# Side-chain swaps in an antibody Fv against a RelE/ParE family toxin

A tyrosine on a proline-rich loop was the most distinctive residue of the site. The target carrying it was a type II toxin-antitoxin system RelE/ParE family toxin from unclassified Candidatus Omnitrophota, possibly represented by a single domain. All structures and reported effects came from computation, not measurement.

Target: MSYDIRYPTPRLKKYFDEFLQKSILHKNQRKKIVDEVDALRSTPRPFHKKGFTEIKPPMPASYHLAEYRLRIGDYRVLYNVDDKQKIVWILDIRIRAEKTYK

Starting Fv: VH: EVQLVESGGGLVKPGGSLRLSCAASGFTLSSALMNWVRQAPGKGLEWVGRINSARYGFPTDYAAPVKGRFTISRDDSKNTLYLQMNSLKSEDTAVYYCTTVGESDDETTLLSYWGQGTLVTVSS VL: QSVLTQPPSVSGAPGQRVTISCTGSSSILGRPPFGYWYQQLPGTAPKLIIYGKNNRASGVPDRFSASKSGPSASLAITGLQAEDEADYYCQSYFSFNDVSTVFGTGTKVTVL

Folding the sequences together gives this model.
Amino acid sequence: MSYDIRYPTPRLKKYFDEFLQKSILHKNQRKKIVDEVDALRSTPRPFHKKGFTEIKPPMPASYHLAEYRLRIGDYRVLYNVDDKQKIVWILDIRIRAEKTYK
Amino acid sequence: EVQLVESGGGLVKPGGSLRLSCAASGFTLSSALMNWVRQAPGKGLEWVGRINSARYGFPTDYAAPVKGRFTISRDDSKNTLYLQMNSLKSEDTAVYYCTTVGESDDETTLLSYWGQGTLVTVSS
Amino acid sequence: QSVLTQPPSVSGAPGQRVTISCTGSSSILGRPPFGYWYQQLPGTAPKLIIYGKNNRASGVPDRFSASKSGPSASLAITGLQAEDEADYYCQSYFSFNDVSTVFGTGTKVTVL
Repeated sequence: MSYDIRYPTPRLKKYFDEFLQKSILHKNQRKKIVDEVDALRSTPRPFHKKGFTEIKPPMPASYHLAEYRLRIGDYRVLYNVDDKQKIVWILDIRIRAEKTYK
Repeated sequence: EVQLVESGGGLVKPGGSLRLSCAASGFTLSSALMNWVRQAPGKGLEWVGRINSARYGFPTDYAAPVKGRFTISRDDSKNTLYLQMNSLKSEDTAVYYCTTVGESDDETTLLSYWGQGTLVTVSS
Repeated sequence: QSVLTQPPSVSGAPGQRVTISCTGSSSILGRPPFGYWYQQLPGTAPKLIIYGKNNRASGVPDRFSASKSGPSASLAITGLQAEDEADYYCQSYFSFNDVSTVFGTGTKVTVL
């Protein structure tokens, strides 16, 4: 295990936990998000996963600028990596915006 | 073109109240984290407070000198941010700016928006 | 309460390099990407020049750059020009215990 998972503030941690419990109704989707976030401890930049994106330049995410996005089903997790301190900072979780045209 | 326009500044006696508005055009507030920042004449920038969007339940945060006296609110249907200032003191004299950050339409750059400010003078 | 300290002033001749430090406690500057650098020309609203680690805002020349080392961040201006004479502020937008973001104390750049 190389990296620690942290949240910048208790309010962001609470938001993330409540989003998982209240906004994601299917337990296997919740488990998949938890597992994929936890996997960031060993692989903070999973370049070979199809849902991984390095955001250049960074985008606003809640209170912070996000440099990385991990897409997990209908959801995305926005985060940053501090390699010096070995910390993955979880900044936001959102539902994917759907395209309006079909 | 994006604009933020502050209004409602003026002269007020200590202990008085003012309500500032920040009207946005060319930019939709509904997803934005909005900030108030002030600058006393000849002094530096001082963060006053912020309000986040409906997604997060409109949480507010305030700098210690204004907590309990100032209230930030927003009306997304009018694309407008508000600052209610009560129990004003001479040290609240400043130009007040609303500000936020957003993305360009193609999501390739960060854009920073500031109004031109509105002056609040608190004097006997 | 957290403070981001900047030198009150720096100066340089045209064409020279100047640097502006921004120093806080390591808990502020060691957290997720901070923050912003602003230029304020006399009589105007601040303008964003750099955000994140070292991303220039649109229209900002590449002679402006930023770096971070531990509790310190630095803005560098190379090839100093007369129009760079302004006040400069760093900002951490990090919300410590859901409380406040801070601006640096400000630095006046004088072009000699």

Numbering ran sequentially along each chain, and Fv residues are labelled heavy or light. Initially, heavy L33, R50 and N52 and light Y93 surrounded that tyrosine, target Y63. CDR-H3 and CDR-L2 covered the nonpolar stretch from target P57 to P60, with salt bridges to target R11 and E67 on either side. Each design was built on and compared with the incumbent, the best design so far.

## Heavy Y56→E + light Y36→N + light F94→G

The heavy Y56→E + light Y36→N + light F94→G design was expected to bind far less tightly than the incumbent. Heavy Y56, in CDR-H2, had rested against target Y15 and S62 and hydrogen-bonded to D92. Light Y36 had covered target L65, and light F94 had met target P8 and H64. No reliable complex emerged, plausibly because the aromatic rings were gone and a carboxylate would now face target D92.

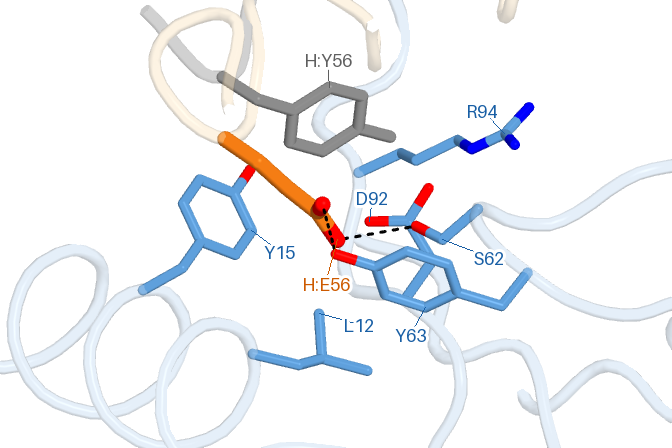
Heavy Y56→E near target Y15, S62 and D92, with the old side chain gray, the new one orange and target residues blue. Each close-up shows one of several predicted models, with close polar atoms joined by dashes; a bond that most other predictions lack is treated as absent in the text.

## Heavy P59→S + light G30→A + light P33→L

Heavy P59→S + light G30→A + light P33→L left the predicted hold on the target much looser. Heavy P59 had only grazed target R11 and Y63, and light G30 target D82 and Q85, while light P33 lay against target N80. The design could not be placed with confidence. Proline and glycine strongly influence backbone geometry, so the loops may have changed shape.

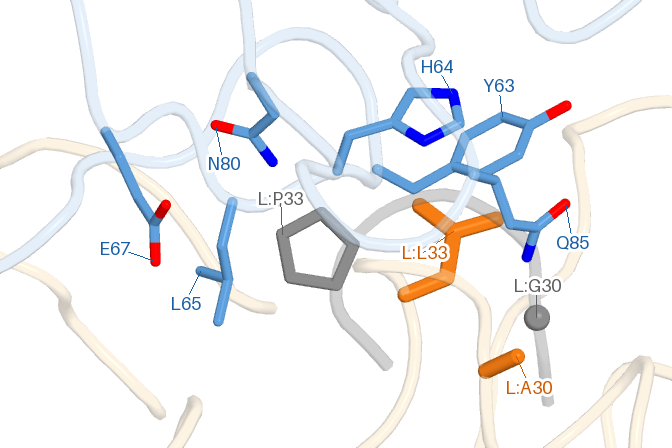
Light P33→L and G30→A near target L65, N80 and Q85.

## Heavy R55→I + light P33→I + light Y93→R

What heavy R55→I + light P33→I + light Y93→R did to predicted binding was reduce it sharply. Heavy R55 had lain along target R94 despite their like charges, light P33 against target N80, and light Y93 against target Y63. The resulting arrangement was uncertain. Any relief of charge repulsion was apparently outweighed, perhaps by the lost ring beside target Y63.

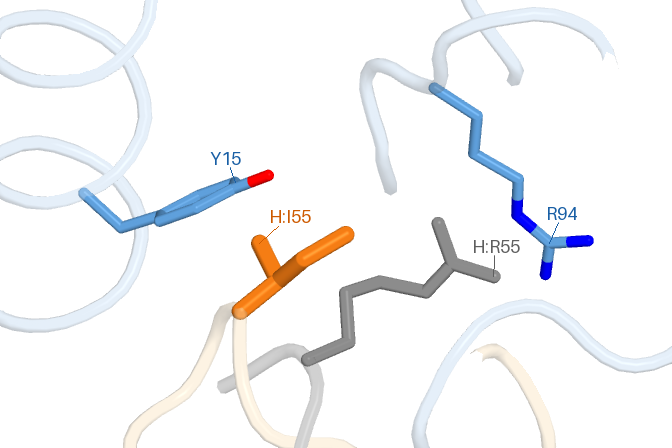
Heavy R55→I near target Y15 and R94.

## Heavy R55→K + light G30→S + light F94→W

Heavy R55→K + light G30→S + light F94→W was judged strongly destabilizing for modelled binding, and yielded no dependable complex. Lysine kept the positive charge beside target R94 but lacked the flat guanidinium group that lets arginines stack. Tryptophan may also have been too bulky for the space between target P8 and H64, while serine restricted a flexible CDR-L1 position.

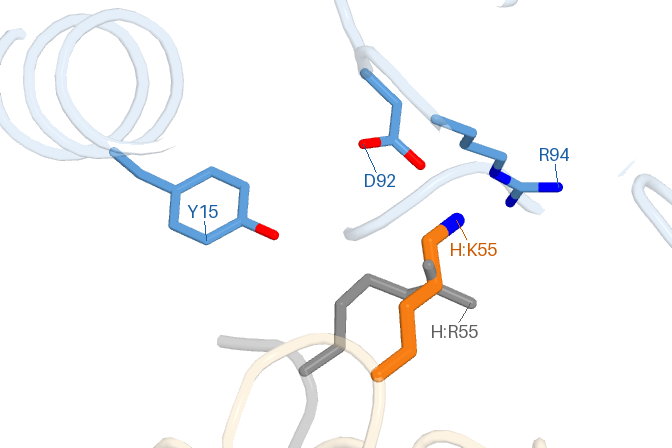
Heavy R55→K near target Y15, D92 and R94.

## Heavy L33→F + light F94→I

Heavy L33→F + light F94→I gave a predicted affinity loss. In CDR-H1, leucine had nestled against target Y63, whereas phenylalanine merely brushed P60 and S62. Light I94 found no consistent partner. The Fv shifted, gaining a salt bridge from heavy E107 to target R76 but losing the contact of heavy N52 with target Y63. The larger ring may have fitted poorly around that tyrosine.

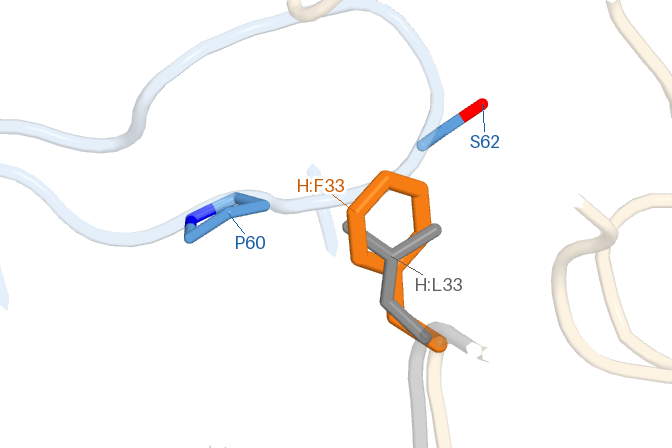
Heavy L33→F near target P60 and S62, with the old binder laid onto the new pose.

## Heavy L33→F + heavy N52→V

The heavy L33→F + heavy N52→V design was expected to bind much more weakly than the incumbent. Both original residues had bordered target Y63, and without them the docking became unreliable. A bulky ring and a branched nonpolar side chain may have distorted the niche for the tyrosine.

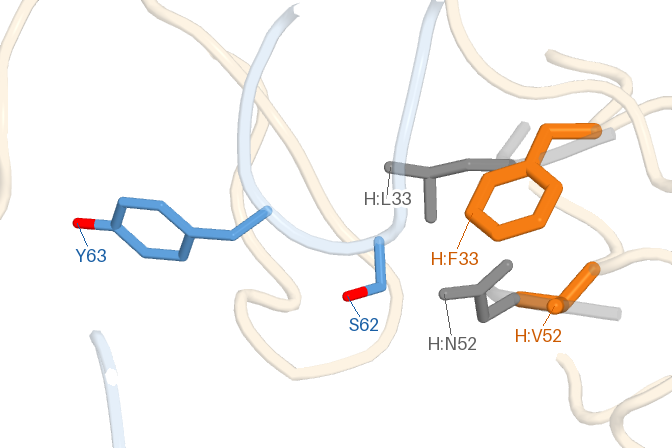
Heavy L33→F and N52→V near target S62 and Y63.

## Heavy N52→E + heavy E103→M + light G52→L

Heavy N52→E + heavy E103→M + light G52→L loosened the computed hold considerably. Heavy E52 hydrogen-bonded to target S62 but gave up Y63. Heavy M103 met target M59 and P60, as the glutamate had. Light L52, in CDR-L2, reached target P58, L65 and E67, where glycine had only skimmed L65. Light F94 lost target P8, but the contacts did not readily explain so large a decline.

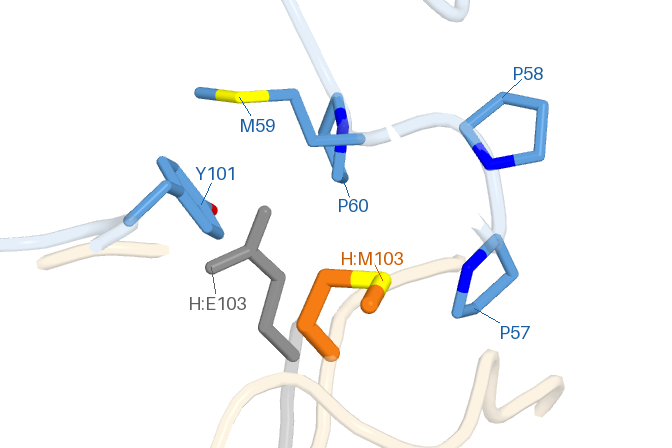
Heavy E103→M near target P58, M59 and P60.

## Heavy N52→D + light G52→Y

The effect of heavy N52→D + light G52→Y on predicted binding was a large reduction, with no trustworthy placement. Aspartate kept the size of asparagine but brought a charge next to target Y63. Tyrosine added a large ring where glycine had sat close to target L65. Either burial of charge or crowding could have been responsible.

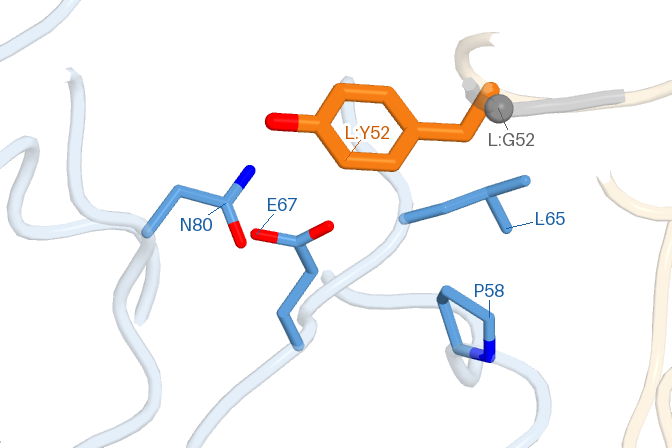
Light G52→Y near target P58, L65 and E67.

## Heavy L110→F + light P33→E + light Y36→H

The verdict on heavy L110→F + light P33→E + light Y36→H was destabilizing for predicted binding. Heavy F110, in CDR-H3, retained target P60 and L65, and light H36 retained target L65, but light E33 let go of target N80. As the Fv moved, heavy E103 formed a salt bridge with target R94, while light Y51 left target P58 and L65. The ion pair apparently did not repay the lost nonpolar cover.

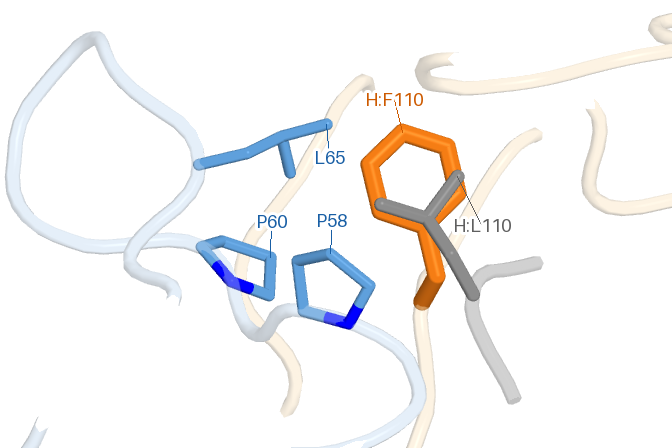
Heavy L110→F near target P58, P60 and L65.

## Heavy Y56→Q + light G30→K

Heavy Y56→Q + light G30→K brought a large loss of predicted affinity, and the binding mode was unresolved. Glutamine could in principle hydrogen-bond to target D92, but offered no ring to target Y15. With the earlier glutamate, this suggested that polarity alone was insufficient there, although the lysine in CDR-L1 could equally have been at fault.

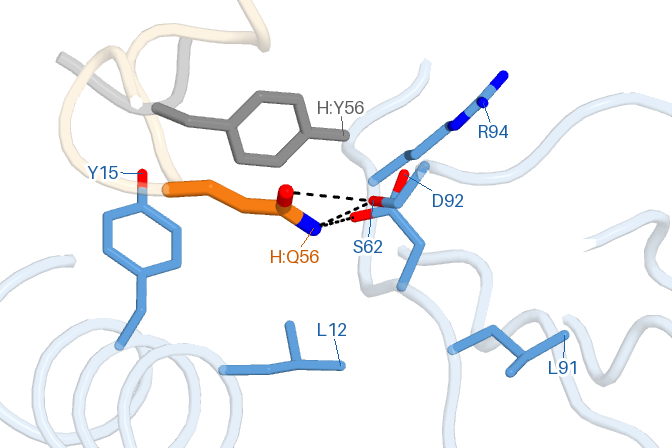
Heavy Y56→Q near target Y15, S62 and D92.

## Heavy R50→K + heavy L110→V + light R31→I

The heavy R50→K + heavy L110→V + light R31→I design was expected to bind far less tightly than the incumbent. Heavy R50 had flanked target Y63, heavy L110 had spanned target P60 and L65, and light R31 had hydrogen-bonded to the backbone of target P8. No convincing complex formed in the model. The shorter heavy-chain replacements may have left gaps along the target loop.

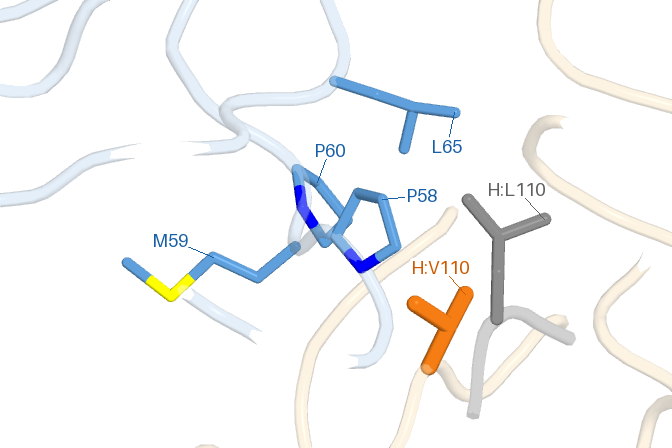
Heavy L110→V near target P60 and L65.

## Heavy R50→L + light G30→P + light N97→K

Heavy R50→L + light G30→P + light N97→K left the modelled hold much looser and the orientation uncertain. Leucine removed a like charge near target R11 but, as with lysine, sacrificed the guanidinium beside target Y63. Proline constrained CDR-L1, and light N97 had made only glancing contact with target T9 and P10. Their separate contributions were unknown.

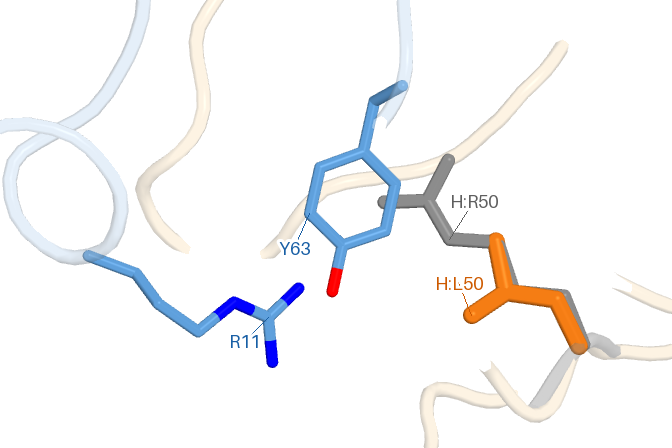
Heavy R50→L near target R11 and Y63, with the variant laid onto the earlier design's pose.

## Light L29→I + light F94→T

What light L29→I + light F94→T did to computed binding was lower it greatly, leaving no credible complex. Light L29 had no persistent target contact, so any effect there was probably indirect. In CDR-L3, the small, polar threonine was unlikely to replace the ring against target P8 and H64.

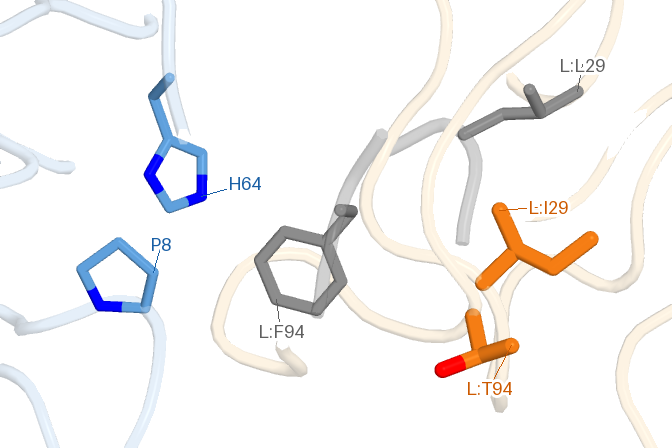
Light F94→T and L29→I, with target P8 and H64 drawn and the variant laid onto the earlier design's pose.

## Heavy T109→V + light P33→S + light Y93→K

Heavy T109→V + light P33→S + light Y93→K proved strongly destabilizing for predicted binding, and the Fv's position was poorly defined. Heavy T109 had only brushed target P57. Serine offered little surface where light P33 had met target N80, and lysine, like arginine earlier, put a charge in place of the ring near target Y63.

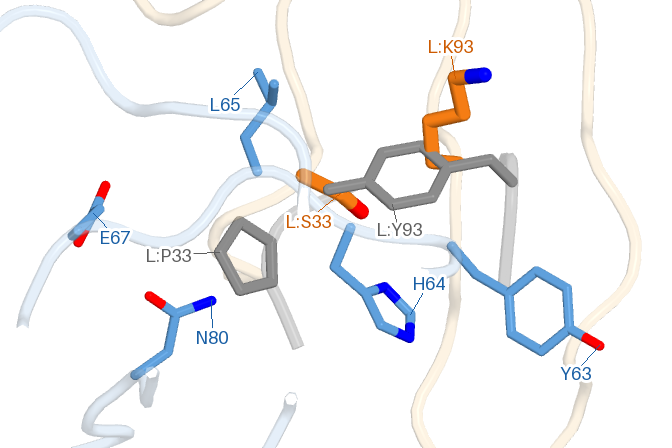
Light Y93→K and P33→S near target Y63, L65 and N80.

## Heavy E103→M + light R31→S

Heavy E103→M + light R31→S gave a predicted affinity gain and became the incumbent. Methionine kept the contacts with target M59 and P60, a greasy patch that plausibly suited it better than a carboxylate. Light S31 surrendered the hydrogen bond to the backbone of target P8 and just skirted D82 and Q85, while light Y93 stopped leaning on target Y63. Heavy M103 had also appeared in an unfavorable design, so neither swap could be credited alone.

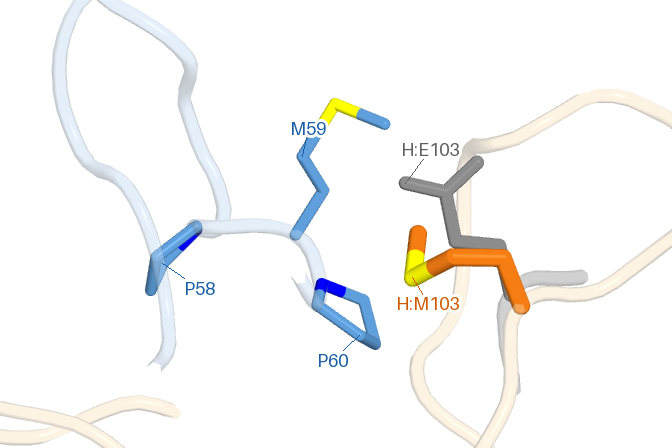
Heavy E103→M near target P58, M59 and P60.

## Light P33→F + light F34→L + light N55→Y

The light P33→F + light F34→L + light N55→Y design was expected to bind more tightly than the incumbent, and replaced it. Light P33 had by then lost regular contact, whereas phenylalanine reached target P8, H64 and W89. Light F34 had faced target E67 and N80; leucine kept E67 and met the nonpolar P58 and L65. Light Y55 extended the asparagine's contact with target P57 to P58.

Heavy V101 also settled on target P60 and light P32 on target N80, although light Y93 lost a hydrogen bond to the backbone of target L65. Aromatic rings stack well on prolines and other rings, which may explain why this set fared better than those with leucine, isoleucine, glutamate or serine at light 33.

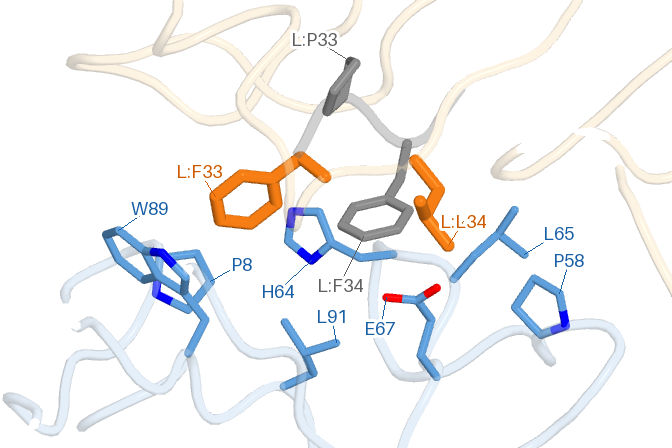
Light P33→F and F34→L near target P8, H64, L65 and W89, with the old binder laid onto the new pose.

## Heavy E107→G + light F94→D + light N97→G

Heavy E107→G + light F94→D + light N97→G left the predicted hold looser than the incumbent's. Heavy 107 stayed clear of the target, and light G97 gained only a faint touch on target P8. Light D94 abandoned target H64, and light F33 lost target P8. Light V99 took up both partners, but apparently substituted poorly for the rings.

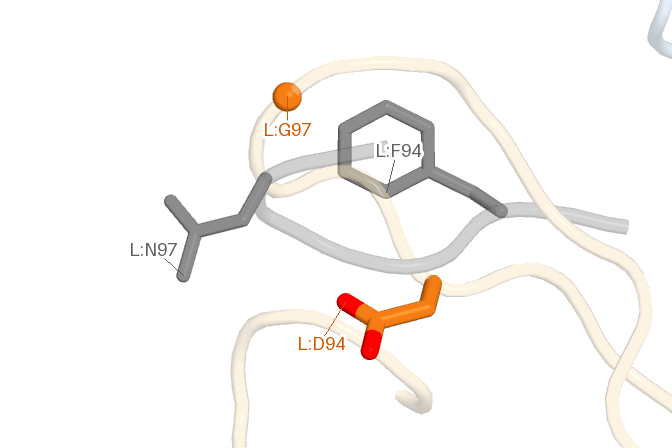
Light F94→D and N97→G, with the old binder laid onto the new pose and no target residue close enough to draw.

## Heavy L111→P + light L29→I + light F96→Y

Heavy L111→P + light L29→I + light F96→Y reduced modelled binding markedly. None of the original residues had touched the target consistently. Light Y96 now met target W89, light I29 grazed it, and heavy E107 paired with target R69. However, the Fv was displaced, separating heavy M103 from target P60 and light P32 from target N80. Proline may have reshaped CDR-H3 without touching the target itself.

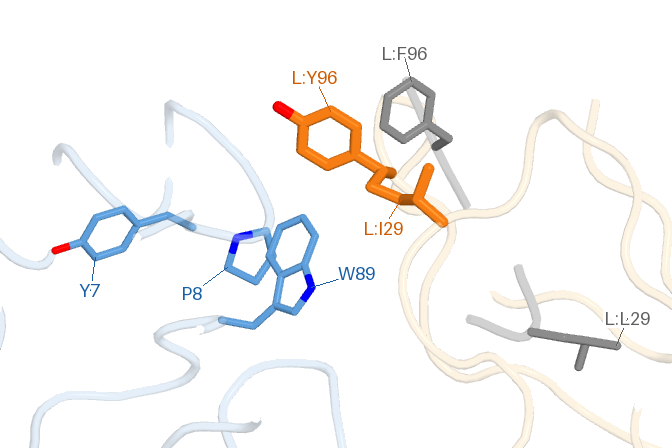
Light F96→Y and L29→I near target Y7, P8 and W89.

## The final design and the target's preferences

The best design carried heavy E103→M + light R31→S + light P33→F + light F34→L + light N55→Y. It had a confidently modelled interface and was predicted to bind far better than the starting Fv.

Final Fv: VH: EVQLVESGGGLVKPGGSLRLSCAASGFTLSSALMNWVRQAPGKGLEWVGRINSARYGFPTDYAAPVKGRFTISRDDSKNTLYLQMNSLKSEDTAVYYCTTVGMSDDETTLLSYWGQGTLVTVSS VL: QSVLTQPPSVSGAPGQRVTISCTGSSSILGSPFLGYWYQQLPGTAPKLIIYGKNYRASGVPDRFSASKSGPSASLAITGLQAEDEADYYCQSYFSFNDVSTVFGTGTKVTVL

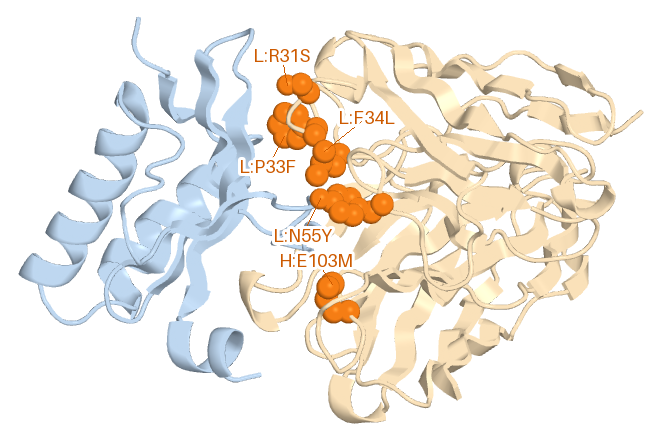
The final complex, with the target pale blue, the binder pale orange and side chains differing from the start as orange spheres.

Because swaps were always combined, preferences at single positions remained inferences. The predictions favored nonpolar or aromatic cover over target P57 to P60 and L65, supplied by heavy V101, M103 and L110 and light L34, Y36, Y51 and Y55. They also favored phenylalanine at light 33, against target P8, H64 and W89, and at light 94, beside target H64.

Heavy L33, R50 and N52 were best left unchanged around target Y63, as was heavy Y56, with its ring on target Y15 and its hydrogen bond to D92. Salt bridges persisted from heavy D61 to target R11 and from light K53 to target E67.

The predictions disfavored designs that traded interface rings for small or charged residues, replaced light G30 or G52, or put proline at heavy 111. Removing heavy R50 or R55 brought no predicted benefit despite the nearby target arginines, and new salt bridges did not rescue designs that had slipped out of position.